A lone tyrosine marks this site on the bacterial putative ribonuclease VapC, sitting on a strand that a short loop joins to a helix. The binder is an antibody Fv whose VH loops meet the helix and strand, while VL covers the connecting loop and the target's N-terminus.

The target sequence is: MKKIQIDTNGYAAFKRNNPIALEILRTAEYIGISVVVIGELLGGFKGGNKEKKNMEELNKFLDSPRVYILQIDEETAEFYAKIYWGLKKKGNPIPSNDMWVAASTMRHGISLFTFDEHFHLIDGLILKNTTF

The starting Fv is: VH: EVQLQESGPSLVKPSQTLSLTCSVTGDSGSLDGLSWIRKFPGNKLEYMGYINILGGAYYHPSLKSRISITRDTSKNQYYLQLNSVTTEDTATYYCASKHLDVWGAGTTVTVSS VL: DIVLTQSPATLSVTPGDSVSLSCRASQSIGRYLHWYQQKSHESPRLLIKYASDLESGIPSRFSGSGSGTDFTLSINSVETEDFGMYFCQQSVELPFTFGGGTKLEIK

Folding the sequences together gives this model.
Amino acid sequence: MKKIQIDTNGYAAFKRNNPIALEILRTAEYIGISVVVIGELLGGFKGGNKEKKNMEELNKFLDSPRVYILQIDEETAEFYAKIYWGLKKKGNPIPSNDMWVAASTMRHGISLFTFDEHFHLIDGLILKNTTF
Amino acid sequence: EVQLQESGPSLVKPSQTLSLTCSVTGDSGSLDGLSWIRKFPGNKLEYMGYINILGGAYYHPSLKSRISITRDTSKNQYYLQLNSVTTEDTATYYCASKHLDVWGAGTTVTVSS
Amino acid sequence: DIVLTQSPATLSVTPGDSVSLSCRASQSIGRYLHWYQQKSHESPRLLIKYASDLESGIPSRFSGSGSGTDFTLSINSVETEDFGMYFCQQSVELPFTFGGGTKLEIK
Repeated sequence: MKKIQIDTNGYAAFKRNNPIALEILRTAEYIGISVVVIGELLGGFKGGNKEKKNMEELNKFLDSPRVYILQIDEETAEFYAKIYWGLKKKGNPIPSNDMWVAASTMRHGISLFTFDEHFHLIDGLILKNTTF
Repeated sequence: EVQLQESGPSLVKPSQTLSLTCSVTGDSGSLDGLSWIRKFPGNKLEYMGYINILGGAYYHPSLKSRISITRDTSKNQYYLQLNSVTTEDTATYYCASKHLDVWGAGTTVTVSS
Repeated sequence: DIVLTQSPATLSVTPGDSVSLSCRASQSIGRYLHWYQQKSHESPRLLIKYASDLESGIPSRFSGSGSGTDFTLSINSVETEDFGMYFCQQSVELPFTFGGGTKLEIK
């Protein structure tokens, strides 16, 4: 069963009809979206002038039977700490929200669909191939 | 662990509004939305609708003109309103998680004059 | 709406028998078929998701198979606690729909 999480830039690419994002989301049987990603999306919508349209589109996405909202729990925090320490030892800090997205991906045992190259720095994180 | 419990009247008269509450306890943050389902006499199950964590609702097309699903996040409660009921609305009503993996105990509602 | 047809309507068996319950969809639903058990005076309990994935805490004597339009729930060596109603449910599109149920009863 193909299970992925998307991050904020993956959602944005899907909404812009990026062909890679469209194909990945069409073929995934399970699409996770973290509450961290939802928070970033909602924050971005409030800063723009199309909040009503953007909210309608997000609601339709969240209503899909294939979409699962990924919560942050104690086990997620344990993955976050491992990621944080691993990146600190490498001298490669990344934004905290990206570490939470990676942690939730690993916590749920799925792969991450993202265009953000930061995530390659995280040991044990499985990334969805975006080069096809 | 999340627990769901329905509450409301067991008897409603025809043409009135049926109002039910689903109370959420335990790990309420693990819900990604709340569905309402009913089981008619004769064991037919009907999906009635759903409300997501952002408050957006979906309704079964056959009920759309008379159903409302709402929530109060401060109380961890979800509400079903079904207007203009008839005896055909007699059923056991359940709330459940979005993907129907967690169900409440159910509450039986009889519509009778 | 996607119609799910369950057969047989009633299945009478002795504990220890192995049984198969059928669910047929009116159109292809891929693997988006789920199985529930409902015993008397209880709420439905998820057994199998995505046609064949056993839910955590469900005994291994339960298994599911099929894809597209034809699906089967199998119970290997029925136990006394297995008697009750069994429903299939599709999740390919809203509204979700359920089959009419199969009653598994003691012979």

Nothing here is measured in a laboratory; the structures and the effect of each swap are computed predictions. Numbering runs sequentially along each chain, and residues without a VH or VL label belong to the target. Each design is compared with the best one so far, called the parent.

The first swap is VH His99→Val, in CDR-H3. The histidine hydrogen-bonds to the backbone of Pro65 and Val67 and lies against Tyr68. Replacing it is predicted to be strongly deleterious, and the Fv can no longer be placed reliably on the target. Valine is short and has no polar group, so it probably supplies neither the hydrogen bonds nor the same packing.

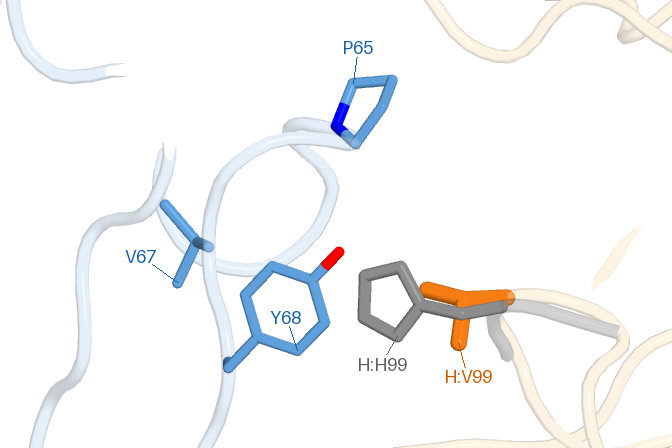
VH His99→Val is laid onto the parent's pose near Pro65, Val67 and Tyr68, with the old side chain gray, the new one orange and target residues blue. The close-ups each come from a single predicted structure, whose polar contacts are dashed; the discussion ignores those that don't recur across predictions.

In CDR-H1, VH Asp32→Leu replaces an acid that rests on Ile69. This too is predicted to be strongly deleterious, leaving no dependable model of the complex. Leucine looks like a natural partner for isoleucine, but the strand also presents backbone groups, which may call for a polar neighbor.

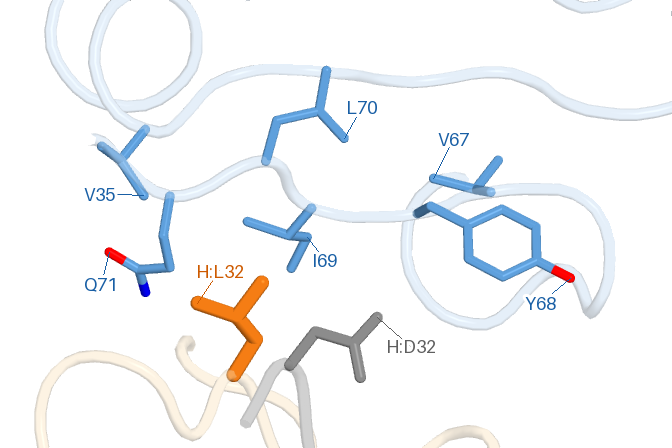
VH Asp32→Leu is shown with Val35 and the target segment from Val67 to Gln71.

VH Ser30→Phe enlarges a residue of the same loop that only grazes Gln71. The predicted effect is neutral, and the parent stays. The ring does settle against Gln71, but covering a polar side chain presumably offers little hydrophobic reward.

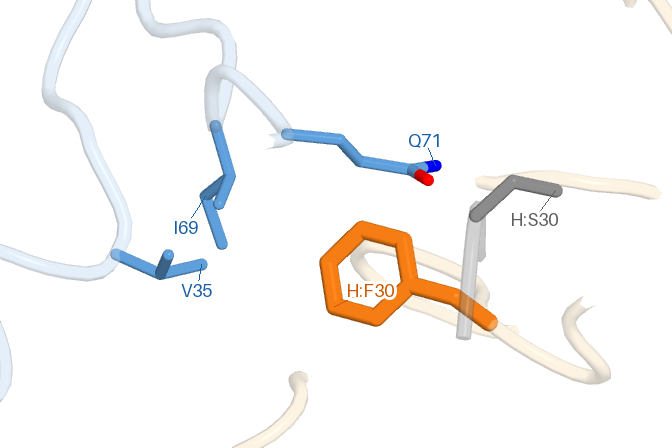
VH Ser30→Phe appears near Val35, Ile69 and Gln71, with the parent laid onto the new pose.

VL Ser91→Ala removes a hydroxyl from CDR-L3, where the serine makes glancing contact with Pro65. The swap is predicted to be beneficial, and this design becomes the parent. Alanine touches Pro65 just as lightly, so the contacts do not explain the gain.

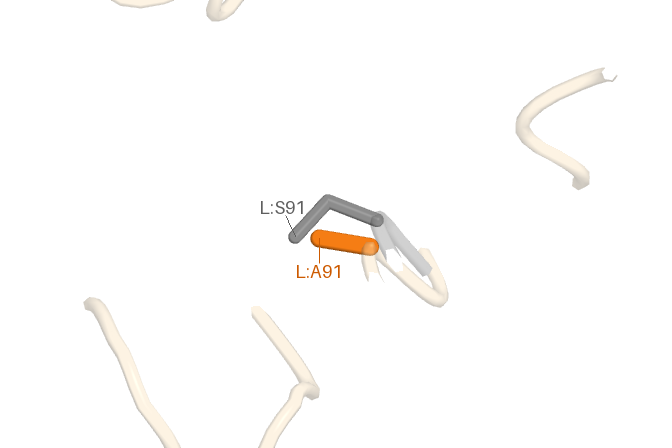
VL Ser91→Ala is shown with no target residue close enough to draw.

VH Asp32→Glu lengthens the acid resting on Ile69 by one methylene. Predicted to be beneficial, it joins VL Ala91 in the parent. The glutamate lies against both Tyr68 and Ile69 and hydrogen-bonds to the Ile69 backbone, suggesting that the extra reach brings the carboxylate to a waiting amide. Elsewhere, VL Leu94 gains contact with Asp63, while VH His99 gives up its bond to Pro65.

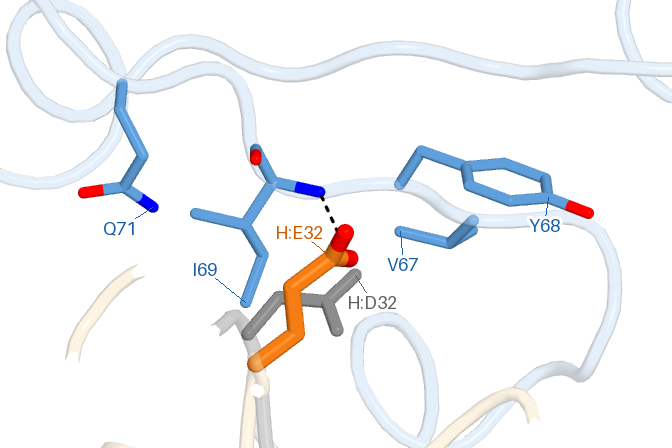
VH Asp32→Glu is shown beside Val67, Tyr68, Ile69 and Gln71.

VH Leu54→Tyr alters CDR-H2 where the leucine nestles among Met55, Leu58 and Leu62 of the helix. The change is predicted to be strongly deleterious. Tyrosine keeps Met55 and Leu62 and reaches Ile38 and Leu42, but it loses Leu58, and VL Leu94 parts from Asp63. The long, flat ring and its hydroxyl probably fit this nonpolar patch poorly, even though they touch more of it.

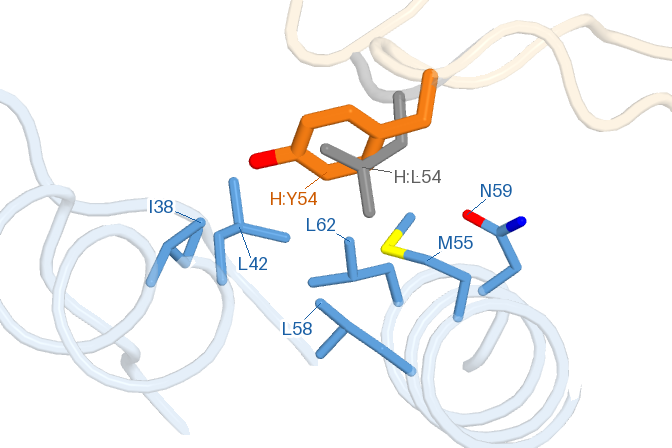
VH Leu54→Tyr is shown among Ile38, Leu42, Met55, Leu58, Asn59 and Leu62.

VH Lys98→Glu reverses a charge in CDR-H3, where the lysine hydrogen-bonds to the backbone of Leu62, Ser64 and Val67. A strongly deleterious effect is predicted, and no trustworthy arrangement of the complex emerges. Carbonyl oxygens at the C-terminal end of a helix make a good site for an ammonium group. A carboxylate cannot donate hydrogen bonds to them and is likely repelled.

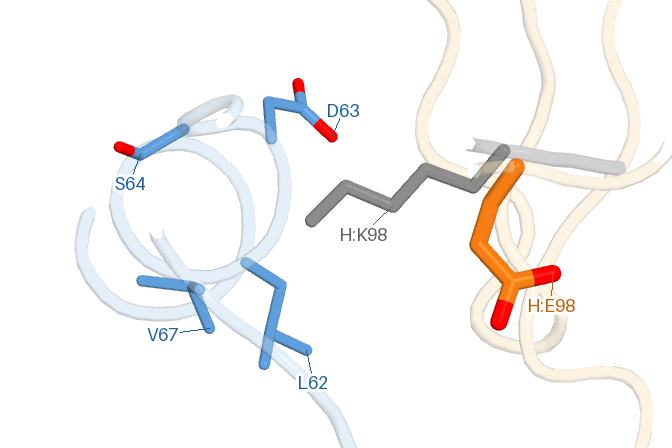
VH Lys98→Glu is laid onto the parent's pose beside Leu62, Asp63, Ser64 and Val67.

VH Gly56→Ser adds a side chain where CDR-H2 just brushes Asn59. This design is predicted to be beneficial and takes over as the parent. The serine sits against Asn59, and nearby VH Leu54 now reaches Leu42. The small addition may fill a gap and help seat the loop on the helix.

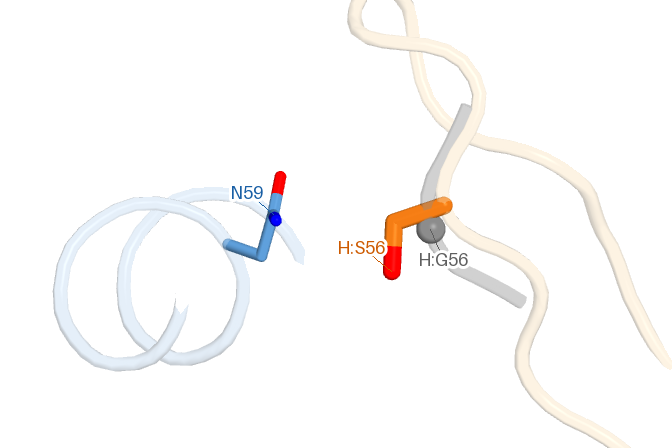
VH Gly56→Ser is shown next to Asn59.

In CDR-L1, VL Arg31→Ile replaces an arginine that forms a salt bridge with Glu29. The swap is predicted to be neutral and is not kept. Isoleucine only skims Met1 and Glu29, so the ion pair seems to contribute little, as is common when water competes for both charges.

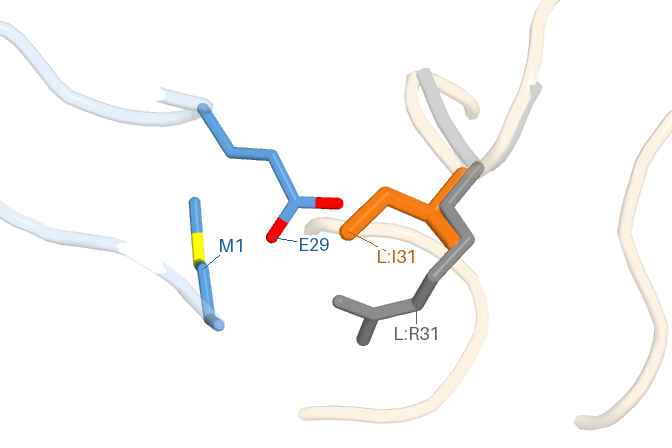
VL Arg31→Ile is shown with Met1 and Glu29.

VH Leu54→Ile puts an isomer in place of the leucine, which in this parent touches Leu42, Leu58 and Leu62. The result is predicted to be deleterious. Isoleucine holds on to Leu62 but trades the other two leucines for Met55 and Asn59, and VL Tyr32 loses contact with Glu29. Taken with the tyrosine design, this suggests that the patch selects for shape as well as hydrophobicity.

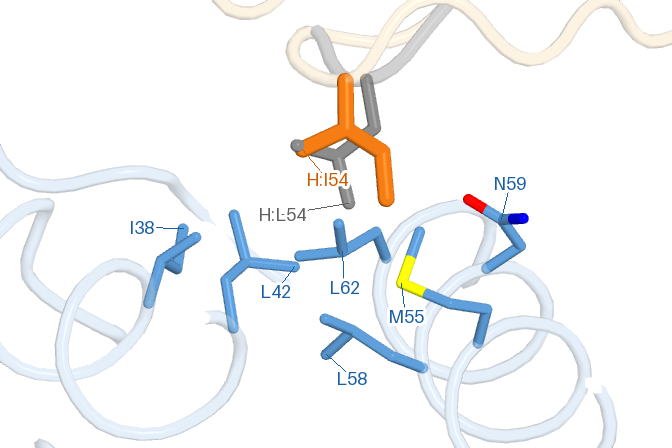
VH Leu54→Ile is shown among Ile38, Leu42, Met55, Leu58, Asn59 and Leu62.

VL Tyr32→Asn removes a CDR-L1 ring that leans on Glu29 and Arg66. The prediction is neutral, so the parent is unchanged. Asparagine makes no lasting contact with the target, which implies that the ring's packing is dispensable.

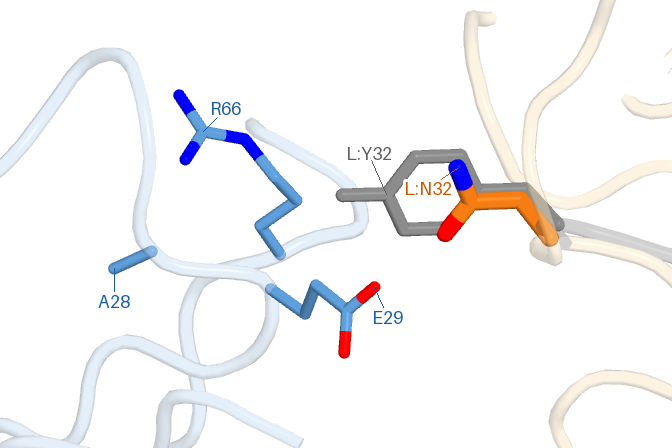
VL Tyr32→Asn is shown near Ala28, Glu29 and Arg66.

VL Val92→Leu extends a CDR-L3 side chain that scarcely reaches Pro65. It is likewise predicted to be neutral and is left behind. The leucine's contact with Pro65 is equally faint, so the added carbon probably buries little of the target.

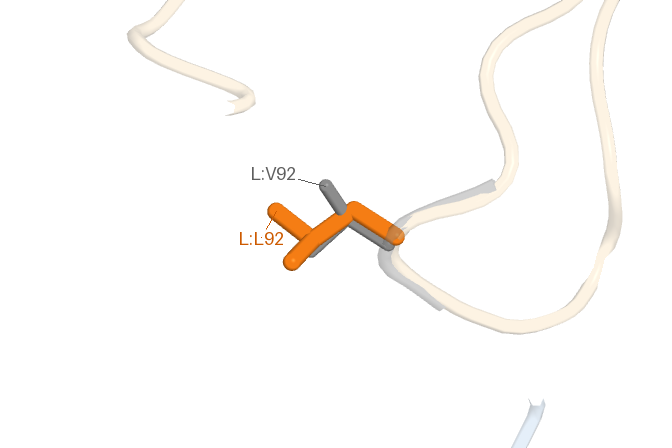
VL Val92→Leu is shown with no target residue near enough to include.

VH Ser56→Thr adds a methyl group to the serine lying against Asn59. With a predicted effect that is neutral, the parent keeps its serine. Threonine preserves the packing and adds a hydrogen bond to Asn59, but that bond may do no more than replace one made to water.

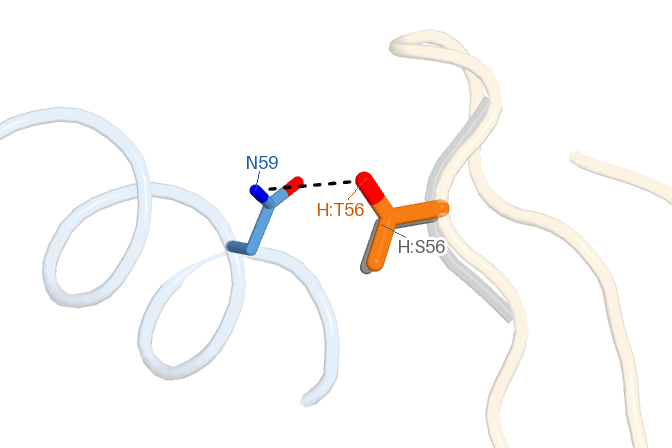
VH Ser56→Thr is shown next to Asn59.

VL Tyr32→Met exchanges the ring on Glu29 and Arg66 for a flexible, nonpolar chain. This swap is predicted to be neutral and is not carried forward. Methionine makes only marginal contact with either residue, supporting the inference that little depends on this position.

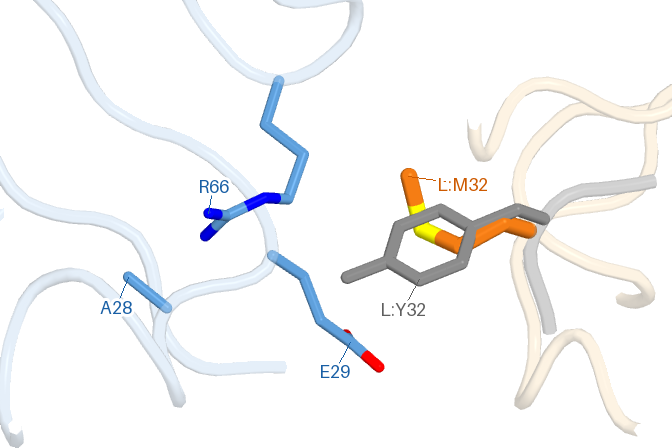
VL Tyr32→Met is shown near Ala28, Glu29 and Arg66.

VH Glu32→Leu replaces the glutamate that lies along Tyr68 and Ile69 and bonds to the Ile69 backbone. The design is predicted to be strongly deleterious. Leucine touches Ile69 and Gln71 but loses Tyr68 and the backbone bond, and VH Tyr50 loses its hydrogen bond to Asp63. Leucine fares badly against both acids, which suggests that the polar tip matters, with glutamate placing it best.

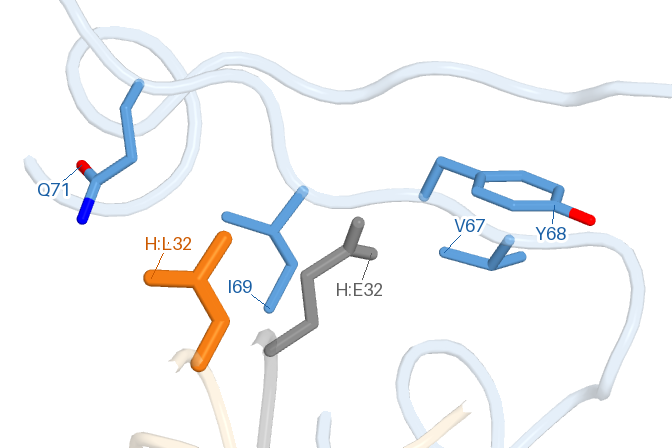
VH Glu32→Leu is shown beside Val67, Tyr68, Ile69 and Gln71.

VH Asn52→Lys puts a positive charge in CDR-H2, where the asparagine hydrogen-bonds to both Asn59 and Asp63. The predicted outcome is strongly deleterious. Lysine touches both residues and forms a salt bridge with Asp63, and VH His99 gains contact with Pro65. However, the bond to Asn59 is gone, VH Ser56 leaves Asn59, and VL Tyr32 leaves Glu29. A compact amide can link neighboring turns of the helix, whereas the longer lysine probably unsettles the loop around it.

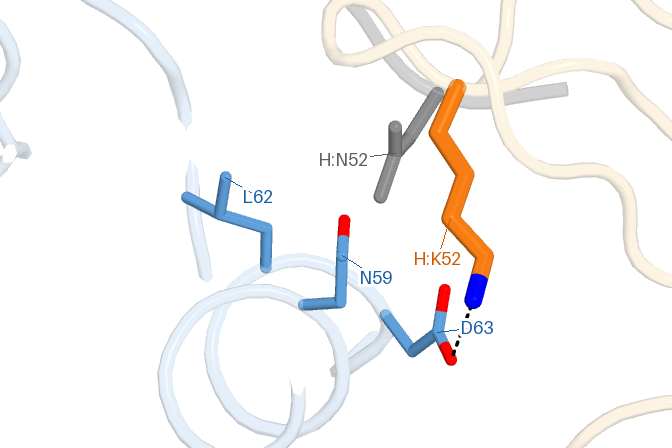
VH Asn52→Lys is shown with Asn59, Leu62 and Asp63.

The best design overall carries VL Ser91→Ala, VH Asp32→Glu and VH Gly56→Ser. Together they are predicted to be strongly beneficial relative to the starting Fv, and the interface is modelled with confidence.

Its sequence is: VH: EVQLQESGPSLVKPSQTLSLTCSVTGDSGSLEGLSWIRKFPGNKLEYMGYINILGSAYYHPSLKSRISITRDTSKNQYYLQLNSVTTEDTATYYCASKHLDVWGAGTTVTVSS VL: DIVLTQSPATLSVTPGDSVSLSCRASQSIGRYLHWYQQKSHESPRLLIKYASDLESGIPSRFSGSGSGTDFTLSINSVETEDFGMYFCQQAVELPFTFGGGTKLEIK

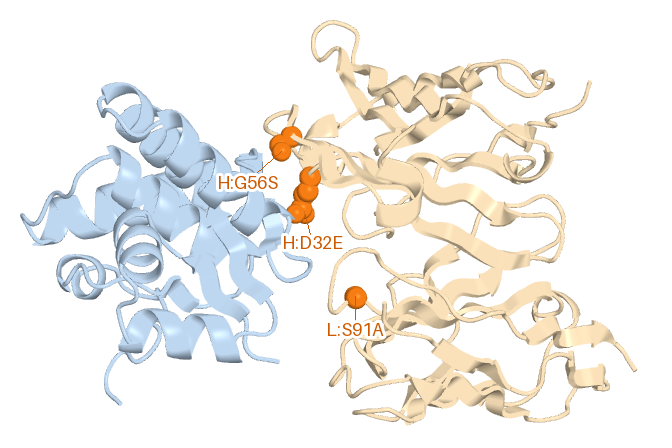
The whole final complex is shown with the target pale blue, the binder pale orange and the side chains that differ from the start as orange spheres.

The predictions favor a binder that recognizes this target's backbone with well-placed polar side chains: a lysine at VH 98 for Leu62, Ser64 and Val67, a histidine at VH 99 that bonds to Val67 and rests on Tyr68, and a glutamate at VH 32 long enough to bond to Ile69. Along the helix they favor a close fit, with asparagine at VH 52 linking Asn59 and Asp63, leucine at VH 54 among Leu42, Leu58 and Leu62, and serine or threonine at VH 56. Alanine is preferred to serine at VL 91 for reasons the contacts leave open, while VH 30 and VL 31, 32 and 92 tolerate the swaps tried.

The predictions argue against an acid at VH 98, aliphatic replacements at VH 32 or 99, a bulky or β-branched residue at VH 54, and a long cation at VH 52. On this surface, an extra contact is expected to count for less than a side chain of suitable length, shape and polarity.